# Fitting a minibinder to a DUF305 protein

The surface this binder covers is a stretch of helices on a DUF305 domain-containing protein from Methylobacteriaceae. It mixes methionines, alanines and other nonpolar residues, including a tryptophan, with polar serine, glutamine and glutamate side chains.

Target sequence: MVDRGYPLRRLRVKDYNDNDVRFIRGMIPHHEMAIRMASTEIVYGSNPWAKQLALSIKAAQKAEIDQMRAWLTQRGLSESGGGHSM

Starting binder, 93 residues: SNDAAANLAINRLYRKPALILVKGLIKEAKKDKSDDAKRFIKRLKRLLKELEEKGDDVDAKAVLREILAAIRSYENREKFGVVIQLLSAMLPN

Predicted structure:
Amino acid sequence: MVDRGYPLRRLRVKDYNDNDVRFIRGMIPHHEMAIRMASTEIVYGSNPWAKQLALSIKAAQKAEIDQMRAWLTQRGLSESGGGHSM
Amino acid sequence: SNDAAANLAINRLYRKPALILVKGLIKEAKKDKSDDAKRFIKRLKRLLKELEEKGDDVDAKAVLREILAAIRSYENREKFGVVIQLLSAMLPN
Repeated sequence: MVDRGYPLRRLRVKDYNDNDVRFIRGMIPHHEMAIRMASTEIVYGSNPWAKQLALSIKAAQKAEIDQMRAWLTQRGLSESGGGHSM
Repeated sequence: SNDAAANLAINRLYRKPALILVKGLIKEAKKDKSDDAKRFIKRLKRLLKELEEKGDDVDAKAVLREILAAIRSYENREKFGVVIQLLSAMLPN
């Protein structure tokens, strides 16, 4: 939506560019790898401290993935889209 | 550009694992009486102090990267192989 004759500052309210999108999309699979490693330690590990560490890492990584997915969804972006334009 | 507030919120999620990690590393490293272990522990204690004093204002990911660098410089780092792998996956760049 554009005001008569002139883009308003609100039309420029995009707070991101293509590099931001590539960054967020790329970070999700890295976090999923960390979650898999943490899950393996939680299930198969025997050291209580390492398992507690793995649990805390998994929790932080999952919460961050949720935020990154929400960031994409709120902007009408897909997780795996490859477009250079928004 | 990325929202600075969103980046701060994400970074705060890493304070708890950083605290768990640094405390456990100090406890384990104390079993090694070498001078290298003493330098490692001193470095870790400085990072622990930063985590505790800054609370939610701490750059927890930067602290985790410093912990990883400290582990990689530690002569007896082999006993922390799983920790190195977890940190490397958690902090890809």

All structures and binding changes here are computed, and none has been checked by experiment. Each step makes one mutation in the reference, the best design so far. The binder meets the target mainly through helices 1 and 4.

## Step 1: K61R

Q: Lys61, in binder helix 3, forms a salt bridge with target Glu64. Would K61R tighten or loosen the predicted grip?

A: Neither, likely. Arginine keeps the positive charge and the bridge. The reference stays.

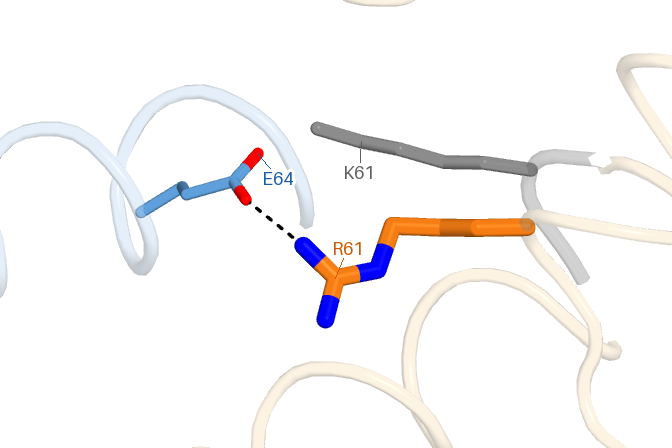
K61R beside target Glu64, with the old side chain gray, the new one orange and the target blue. Each close-up shows one of several predicted models, with close polar atoms joined by dashes; the text goes by what most predictions agree on, which may be fewer bonds.

## Step 2: P17W

Q: Pro17, in binder helix 1, rests against target Ser56. Will the target be bound less tightly after P17W?

A: Yes, far less tightly, by prediction. The variant cannot be placed reliably on the target, probably because the large indole ring lacks room. Proline stays.

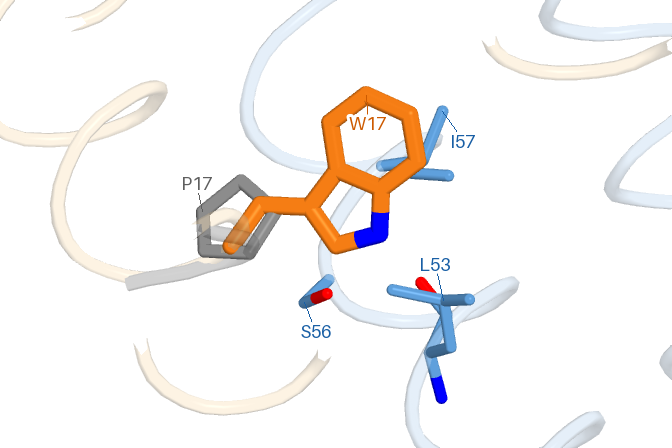
P17W laid onto the reference pose, near target Leu53, Ser56 and Ile57.

## Step 3: A9L

Q: Ala9, in binder helix 1, makes no lasting contact with the target. True or false: A9L makes a weaker binder.

A: False; predicted binding barely shifts. Leucine finds no steady partner either, and the mutation is set aside.

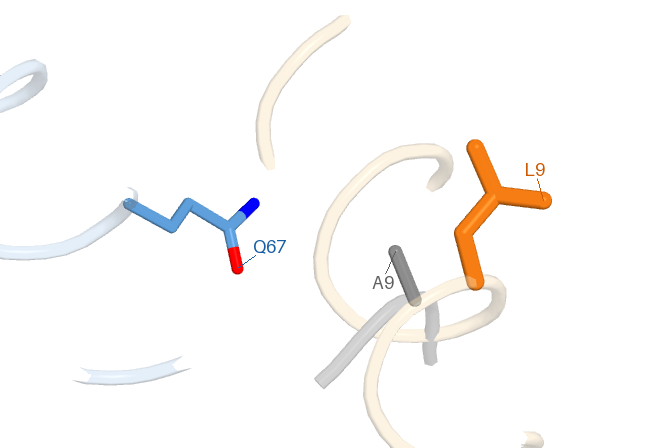
A9L near target Gln67.

## Step 4: L25R

Q: Leu25, in binder helix 1, only grazes target Trp49. Claim: the L25R variant and the reference bind about equally. True or false?

A: False; the variant is predicted to bind far worse and is dropped. Its position on the target becomes uncertain. Losing so light a contact hardly explains this, but the charge may disturb a nonpolar pocket or the binder's own fold.

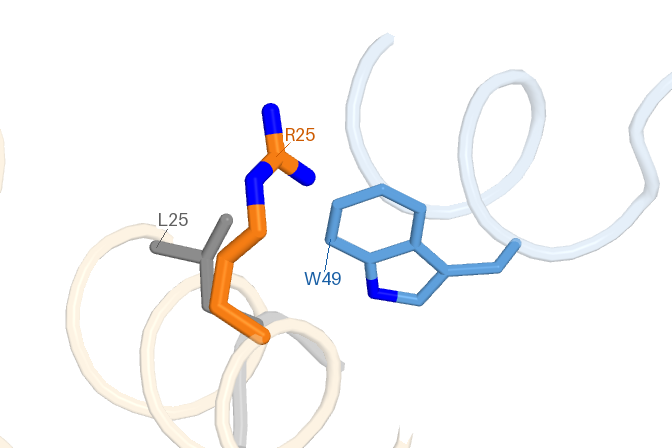
L25R overlaid on the reference pose, beside target Trp49.

## Step 5: L21A

Q: Leu21, in binder helix 1, lies against target Trp49 and Leu53. Would L21A tighten or loosen the grip?

A: Tighten it greatly, in the prediction, and this variant becomes the reference. Ala21 keeps only the Leu53 contact, but binder Leu25 now meets target Trp49, while binder Val82 and Val83 reach target Glu41 and Leu53, respectively. Leucine's bulk may have been holding these neighbours away.

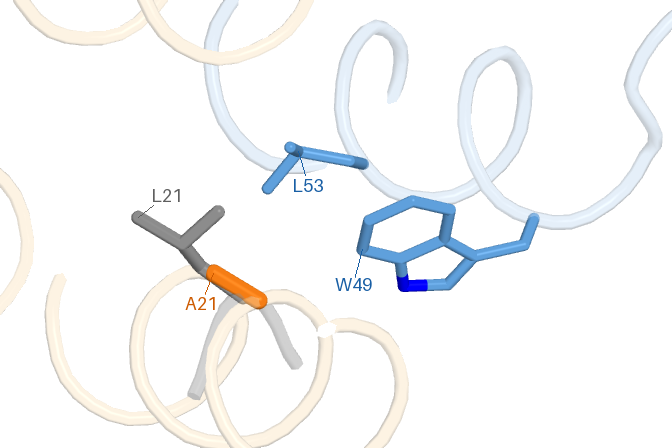
L21A with target Trp49 and Leu53.

## Step 6: G24W

Q: Gly24, in binder helix 1, brushes target Trp49. Will the target be held less tightly after G24W?

A: Yes, computed binding is much weaker. The new ring touches Trp49, but binder Leu25 loses its hold there, suggesting that the added bulk crowds out a better arrangement. Glycine is kept.

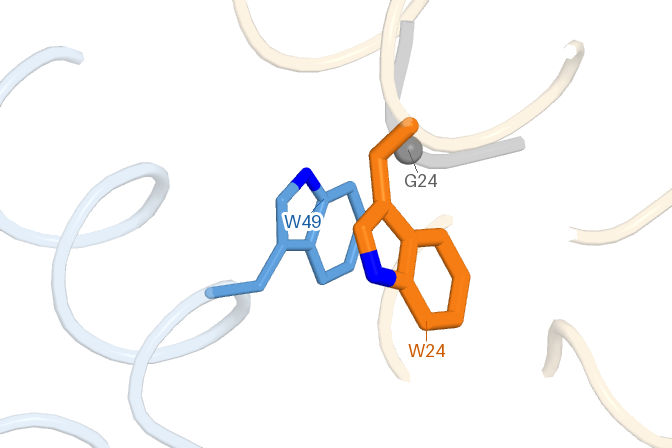
G24W next to target Trp49.

## Step 7: L25F

Q: Binder Leu25 now sits against target Trp49. True or false: L25F weakens binding.

A: False; the prediction hardly moves, so leucine remains. Phenylalanine keeps the contact, and binder Leu13, Glu28 and Val83 gain contacts with target Ala63, Trp49 and Ala50, respectively, to no clear benefit. Given the arginine result, nonpolar character seems to matter more here than exact shape.

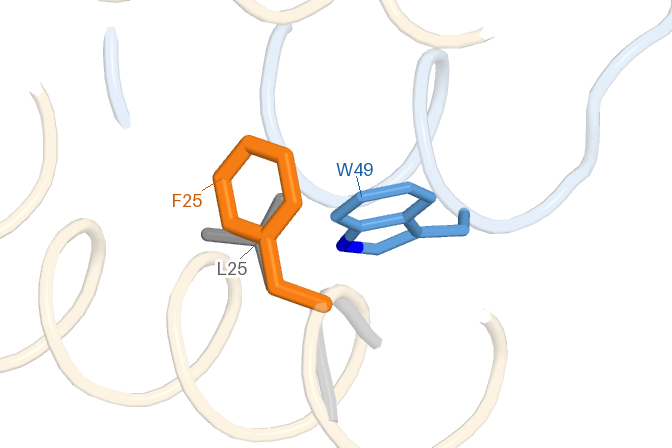
L25F beside target Trp49.

## Step 8: I20T

Q: Ile20, in binder helix 1, touches target Gln52 and Leu53 and makes a backbone hydrogen bond with target Trp49. Claim: the I20T variant binds about as well as the reference. True or false?

A: False; its predicted binding is worse. Threonine still touches Gln52 and Leu53, but the hydrogen bond disappears. Isoleucine, which stays, probably seats the helix better with its larger nonpolar side chain.

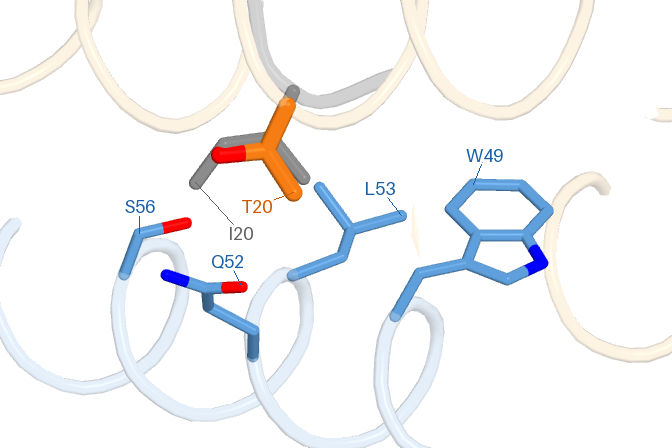
I20T among target Trp49, Gln52, Leu53 and Ser56.

## Step 9: N7E

Q: Asn7, early in binder helix 1, makes glancing contact with target Gln67. Would N7E strengthen or weaken the hold?

A: Neither, as modelled. Glutamate has no steady contact, and there was apparently little to lose at this edge. Asparagine remains.

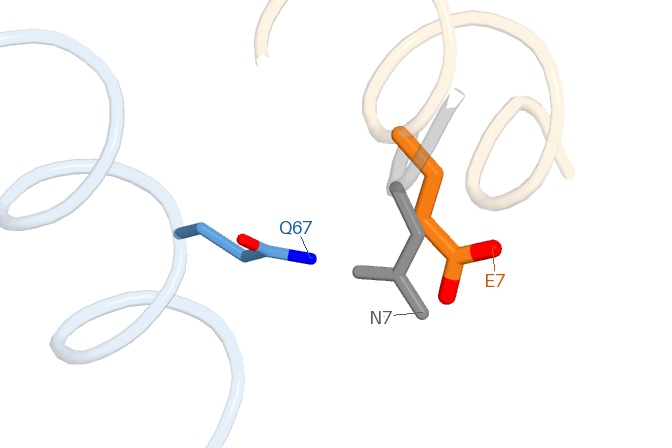
N7E near target Gln67.

## Step 10: L13I

Q: Leu13, in binder helix 1, leans on target Ala60. Will binding be less tight after L13I?

A: No, about equally tight, by prediction. Isoleucine touches Ala60 and target Ala63, while binder Ile10 loses target Gln67 and binder Lys16 loses target Ser56. The changes may cancel, and the reference stands.

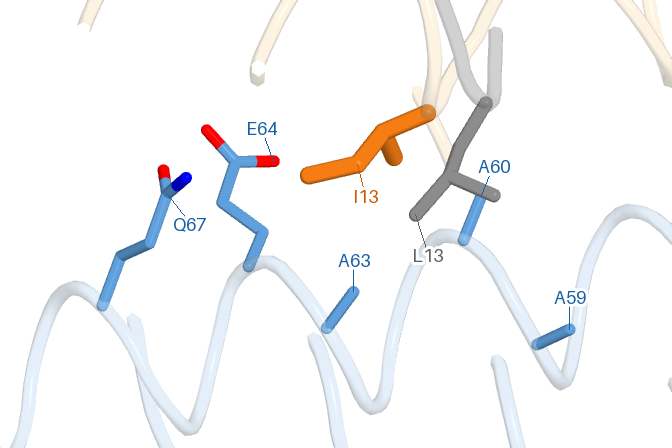
L13I with target Ala59, Ala60, Ala63, Glu64 and Gln67.

## Step 11: Y14P

Q: In the starting complex, Tyr14 of binder helix 1 covers target Ala60 and Glu64 and hydrogen-bonds to target Gln61 and Glu64. True or false: Y14P makes a weaker binder.

A: True, it is predicted to be weaker, so tyrosine stays. Proline holds no steady contact, and binder Lys16 leaves target Ser56. Binder Ala4 and Leu8 now reach target Trp71, and binder Ala5 reaches target Phe23, hinting at a shifted helix. Both the missing tyrosine and a proline kink could contribute.

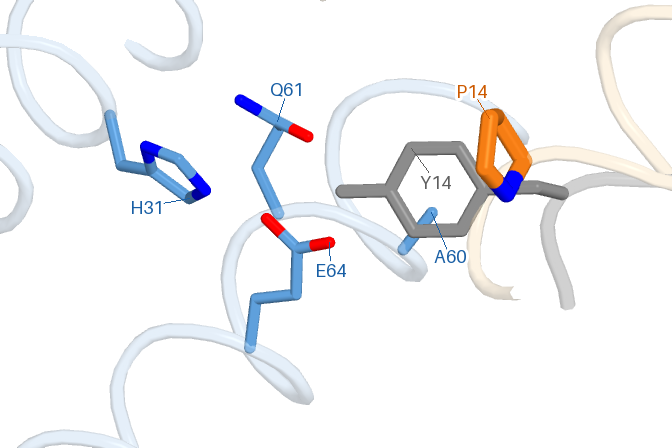
Y14P near target His31, Ala60, Gln61 and Glu64.

## Step 12: A89L

Q: Ala89, in binder helix 4, nestles against target Ala34 and Met37. Claim: the A89L variant and the reference bind about equally. True or false?

A: False; the variant binds worse in the calculation and is discarded. Leucine keeps those contacts and adds target Met33, but it may prop apart helices that alanine lets approach closely.

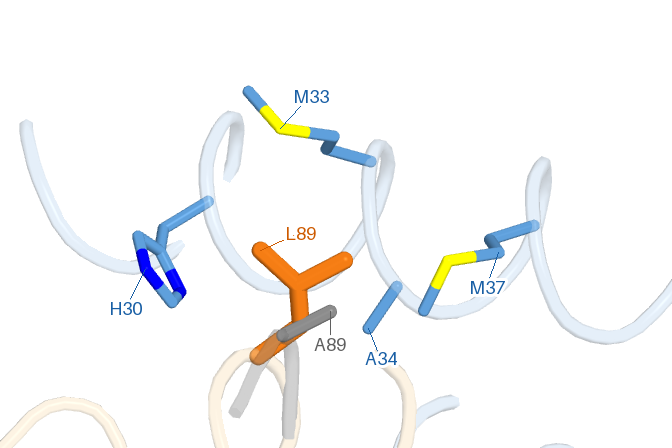
A89L with target His30, Met33, Ala34 and Met37.

## Step 13: P17T

Q: Binder Pro17 still lies against target Ser56. Would P17T tighten or loosen the grip?

A: Tighten it by a large predicted margin, making this the new reference. Thr17 hydrogen-bonds to Ser56, and binder Leu13 gains target Ala59, although binder Lys16 and Ala21 slip from target Ser56 and Leu53, respectively. Unlike tryptophan, threonine is compact and offers a hydroxyl to the serine. Removing proline may also relax the helix.

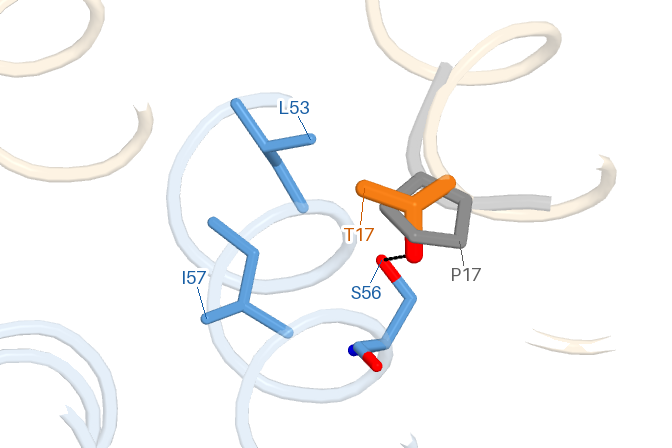
P17T with target Leu53, Ser56 and Ile57.

## Step 14: I10F

Q: Ile10, in binder helix 1, touches target Ala63, Glu64 and Gln67. Will the target be bound less tightly after I10F?

A: Yes, much less tightly in the model, so isoleucine is retained. Phenylalanine keeps the same partners, and binder Thr17 and Leu86 gain target Ile57. However, binder Asn7 loses the hydrogen bond it now makes to target Gln67, and binder Leu13 and Phe80 lose target Ala59 and Trp49, respectively. The ring may tilt the whole binder.

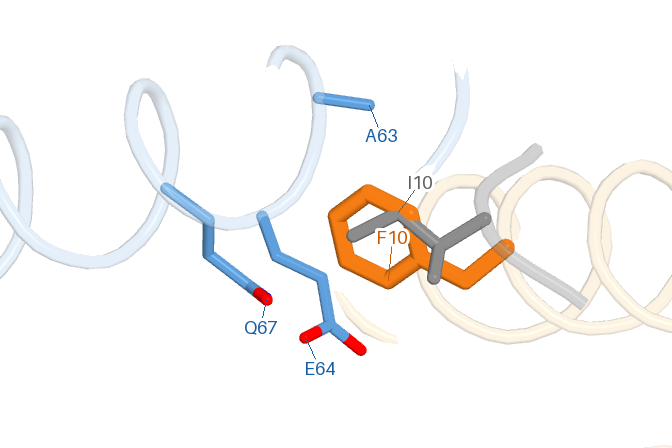
I10F beside target Ala63, Glu64 and Gln67.

## Step 15: A21D

Q: Binder Ala21 now only skims target Trp49 and Leu53. True or false: A21D makes a weaker binder.

A: True, far weaker by prediction, and no dependable bound arrangement emerges. Burying a carboxylate beside these nonpolar residues is probably costly. Alanine, both small and nonpolar, stays.

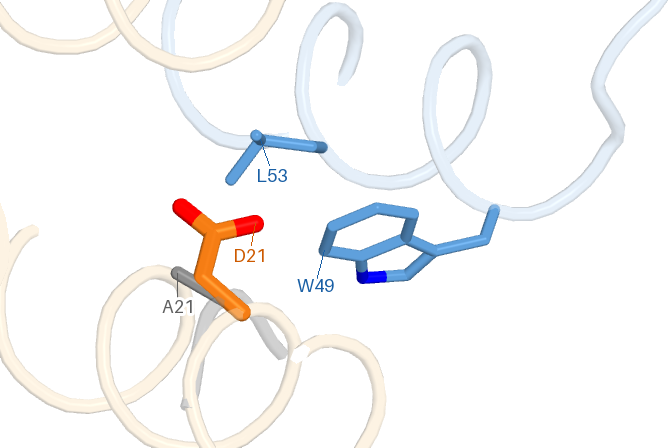
A21D placed on the reference pose, near target Trp49 and Leu53.

## Step 16: K61L

Q: Binder Lys61 still pairs with target Glu64. Claim: the K61L variant and the reference bind about equally. True or false?

A: True, about equally, as computed. The salt bridge vanishes, as does binder Pro92's contact with target His30. The bridge seems to contribute little, perhaps because water competes for both charges. The reference is unchanged.

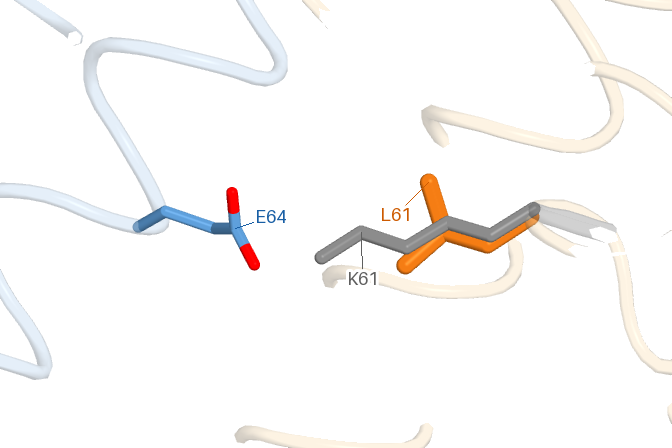
K61L near target Glu64.

## Step 17: L86W

Q: Leu86, in binder helix 4, fits among target Met37, Ala38 and Ala54. Would L86W tighten or loosen the grip?

A: Loosen it sharply, the prediction says. The variant has no trustworthy placement, probably because tryptophan overfills a hollow that leucine already occupies. Leucine is kept.

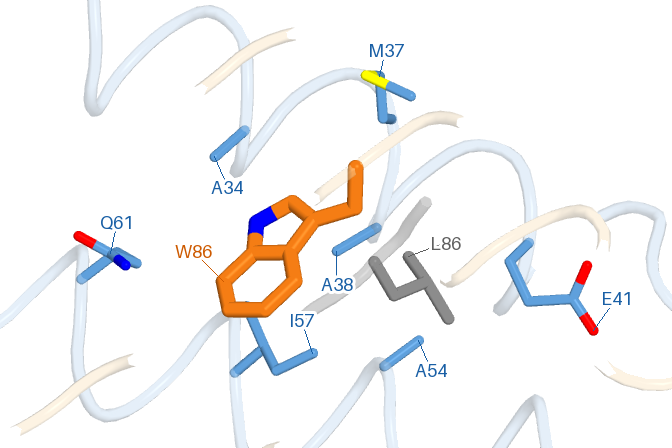
L86W laid onto the reference pose, among target Ala34, Met37, Ala38, Glu41, Ala54, Ile57 and Gln61.

## Step 18: L87G

Q: Leu87, in binder helix 4, makes faint contact with target Ile57. Will the target be held less tightly after L87G?

A: No, predicted binding is about the same. Glycine makes no steady contact, binder Leu86 picks up Ile57, and binder Pro92 loses target His30. Leu87 appears peripheral, though it stays.

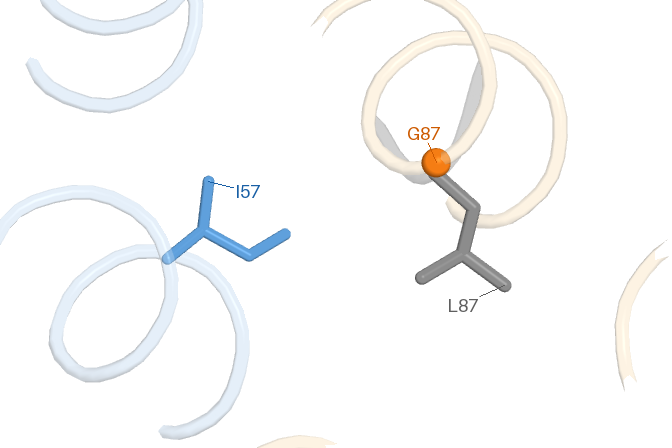
L87G near target Ile57.

## Step 19: F80E

Q: Phe80, in binder helix 4, rests on target Trp49. True or false: F80E weakens binding.

A: False; computed binding changes little, and the mutation is not adopted. Glutamate only brushes Trp49, and binder Pro92 again loses target His30. This position may be exposed enough to keep a charge in water.

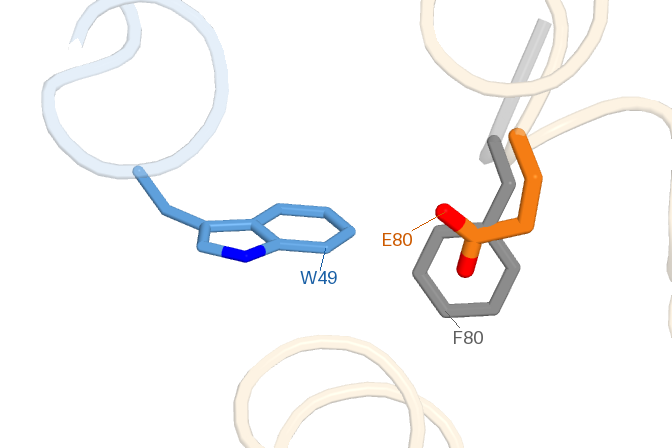
F80E beside target Trp49.

## What this target wants

The best design comes from step 13 and carries L21A and P17T. It is predicted to bind far better than the start, with a confidently modelled interface.

Final sequence: SNDAAANLAINRLYRKTALIAVKGLIKEAKKDKSDDAKRFIKRLKRLLKELEEKGDDVDAKAVLREILAAIRSYENREKFGVVIQLLSAMLPN

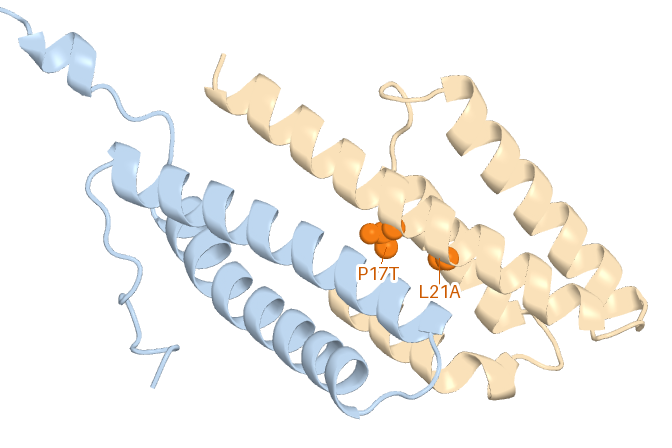
The final complex, with the target pale blue, the binder pale orange and the side chains that differ from the start as orange spheres.

Along binder helix 1, the predictions favor isoleucine at 10, leucine or isoleucine at 13, and tyrosine at 14, together covering the target from Ala59 to Gln67. Binder position 17 suits a compact hydrogen-bonding partner for target Ser56. Around target Trp49 and Leu53, they favor binder Ile20, small Ala21 and Gly24, and leucine or phenylalanine at 25.

On binder helix 4, they favor Leu86 and small Ala89 against the patch around target Met37. Binder Val82, Val83, Met90 and Pro92 also make contact but were never varied. Binder positions 7, 9, 61, 80 and 87 tolerate the substitutions tried.

The predictions argue against extra bulk at binder positions 10, 17, 21, 24, 86 and 89, aspartate at 21, arginine at 25, threonine at 20 and proline at 14. Overall, they favor side chains that let the helices settle close to the target, with nonpolar groups near its tryptophan and a hydroxyl facing its serine.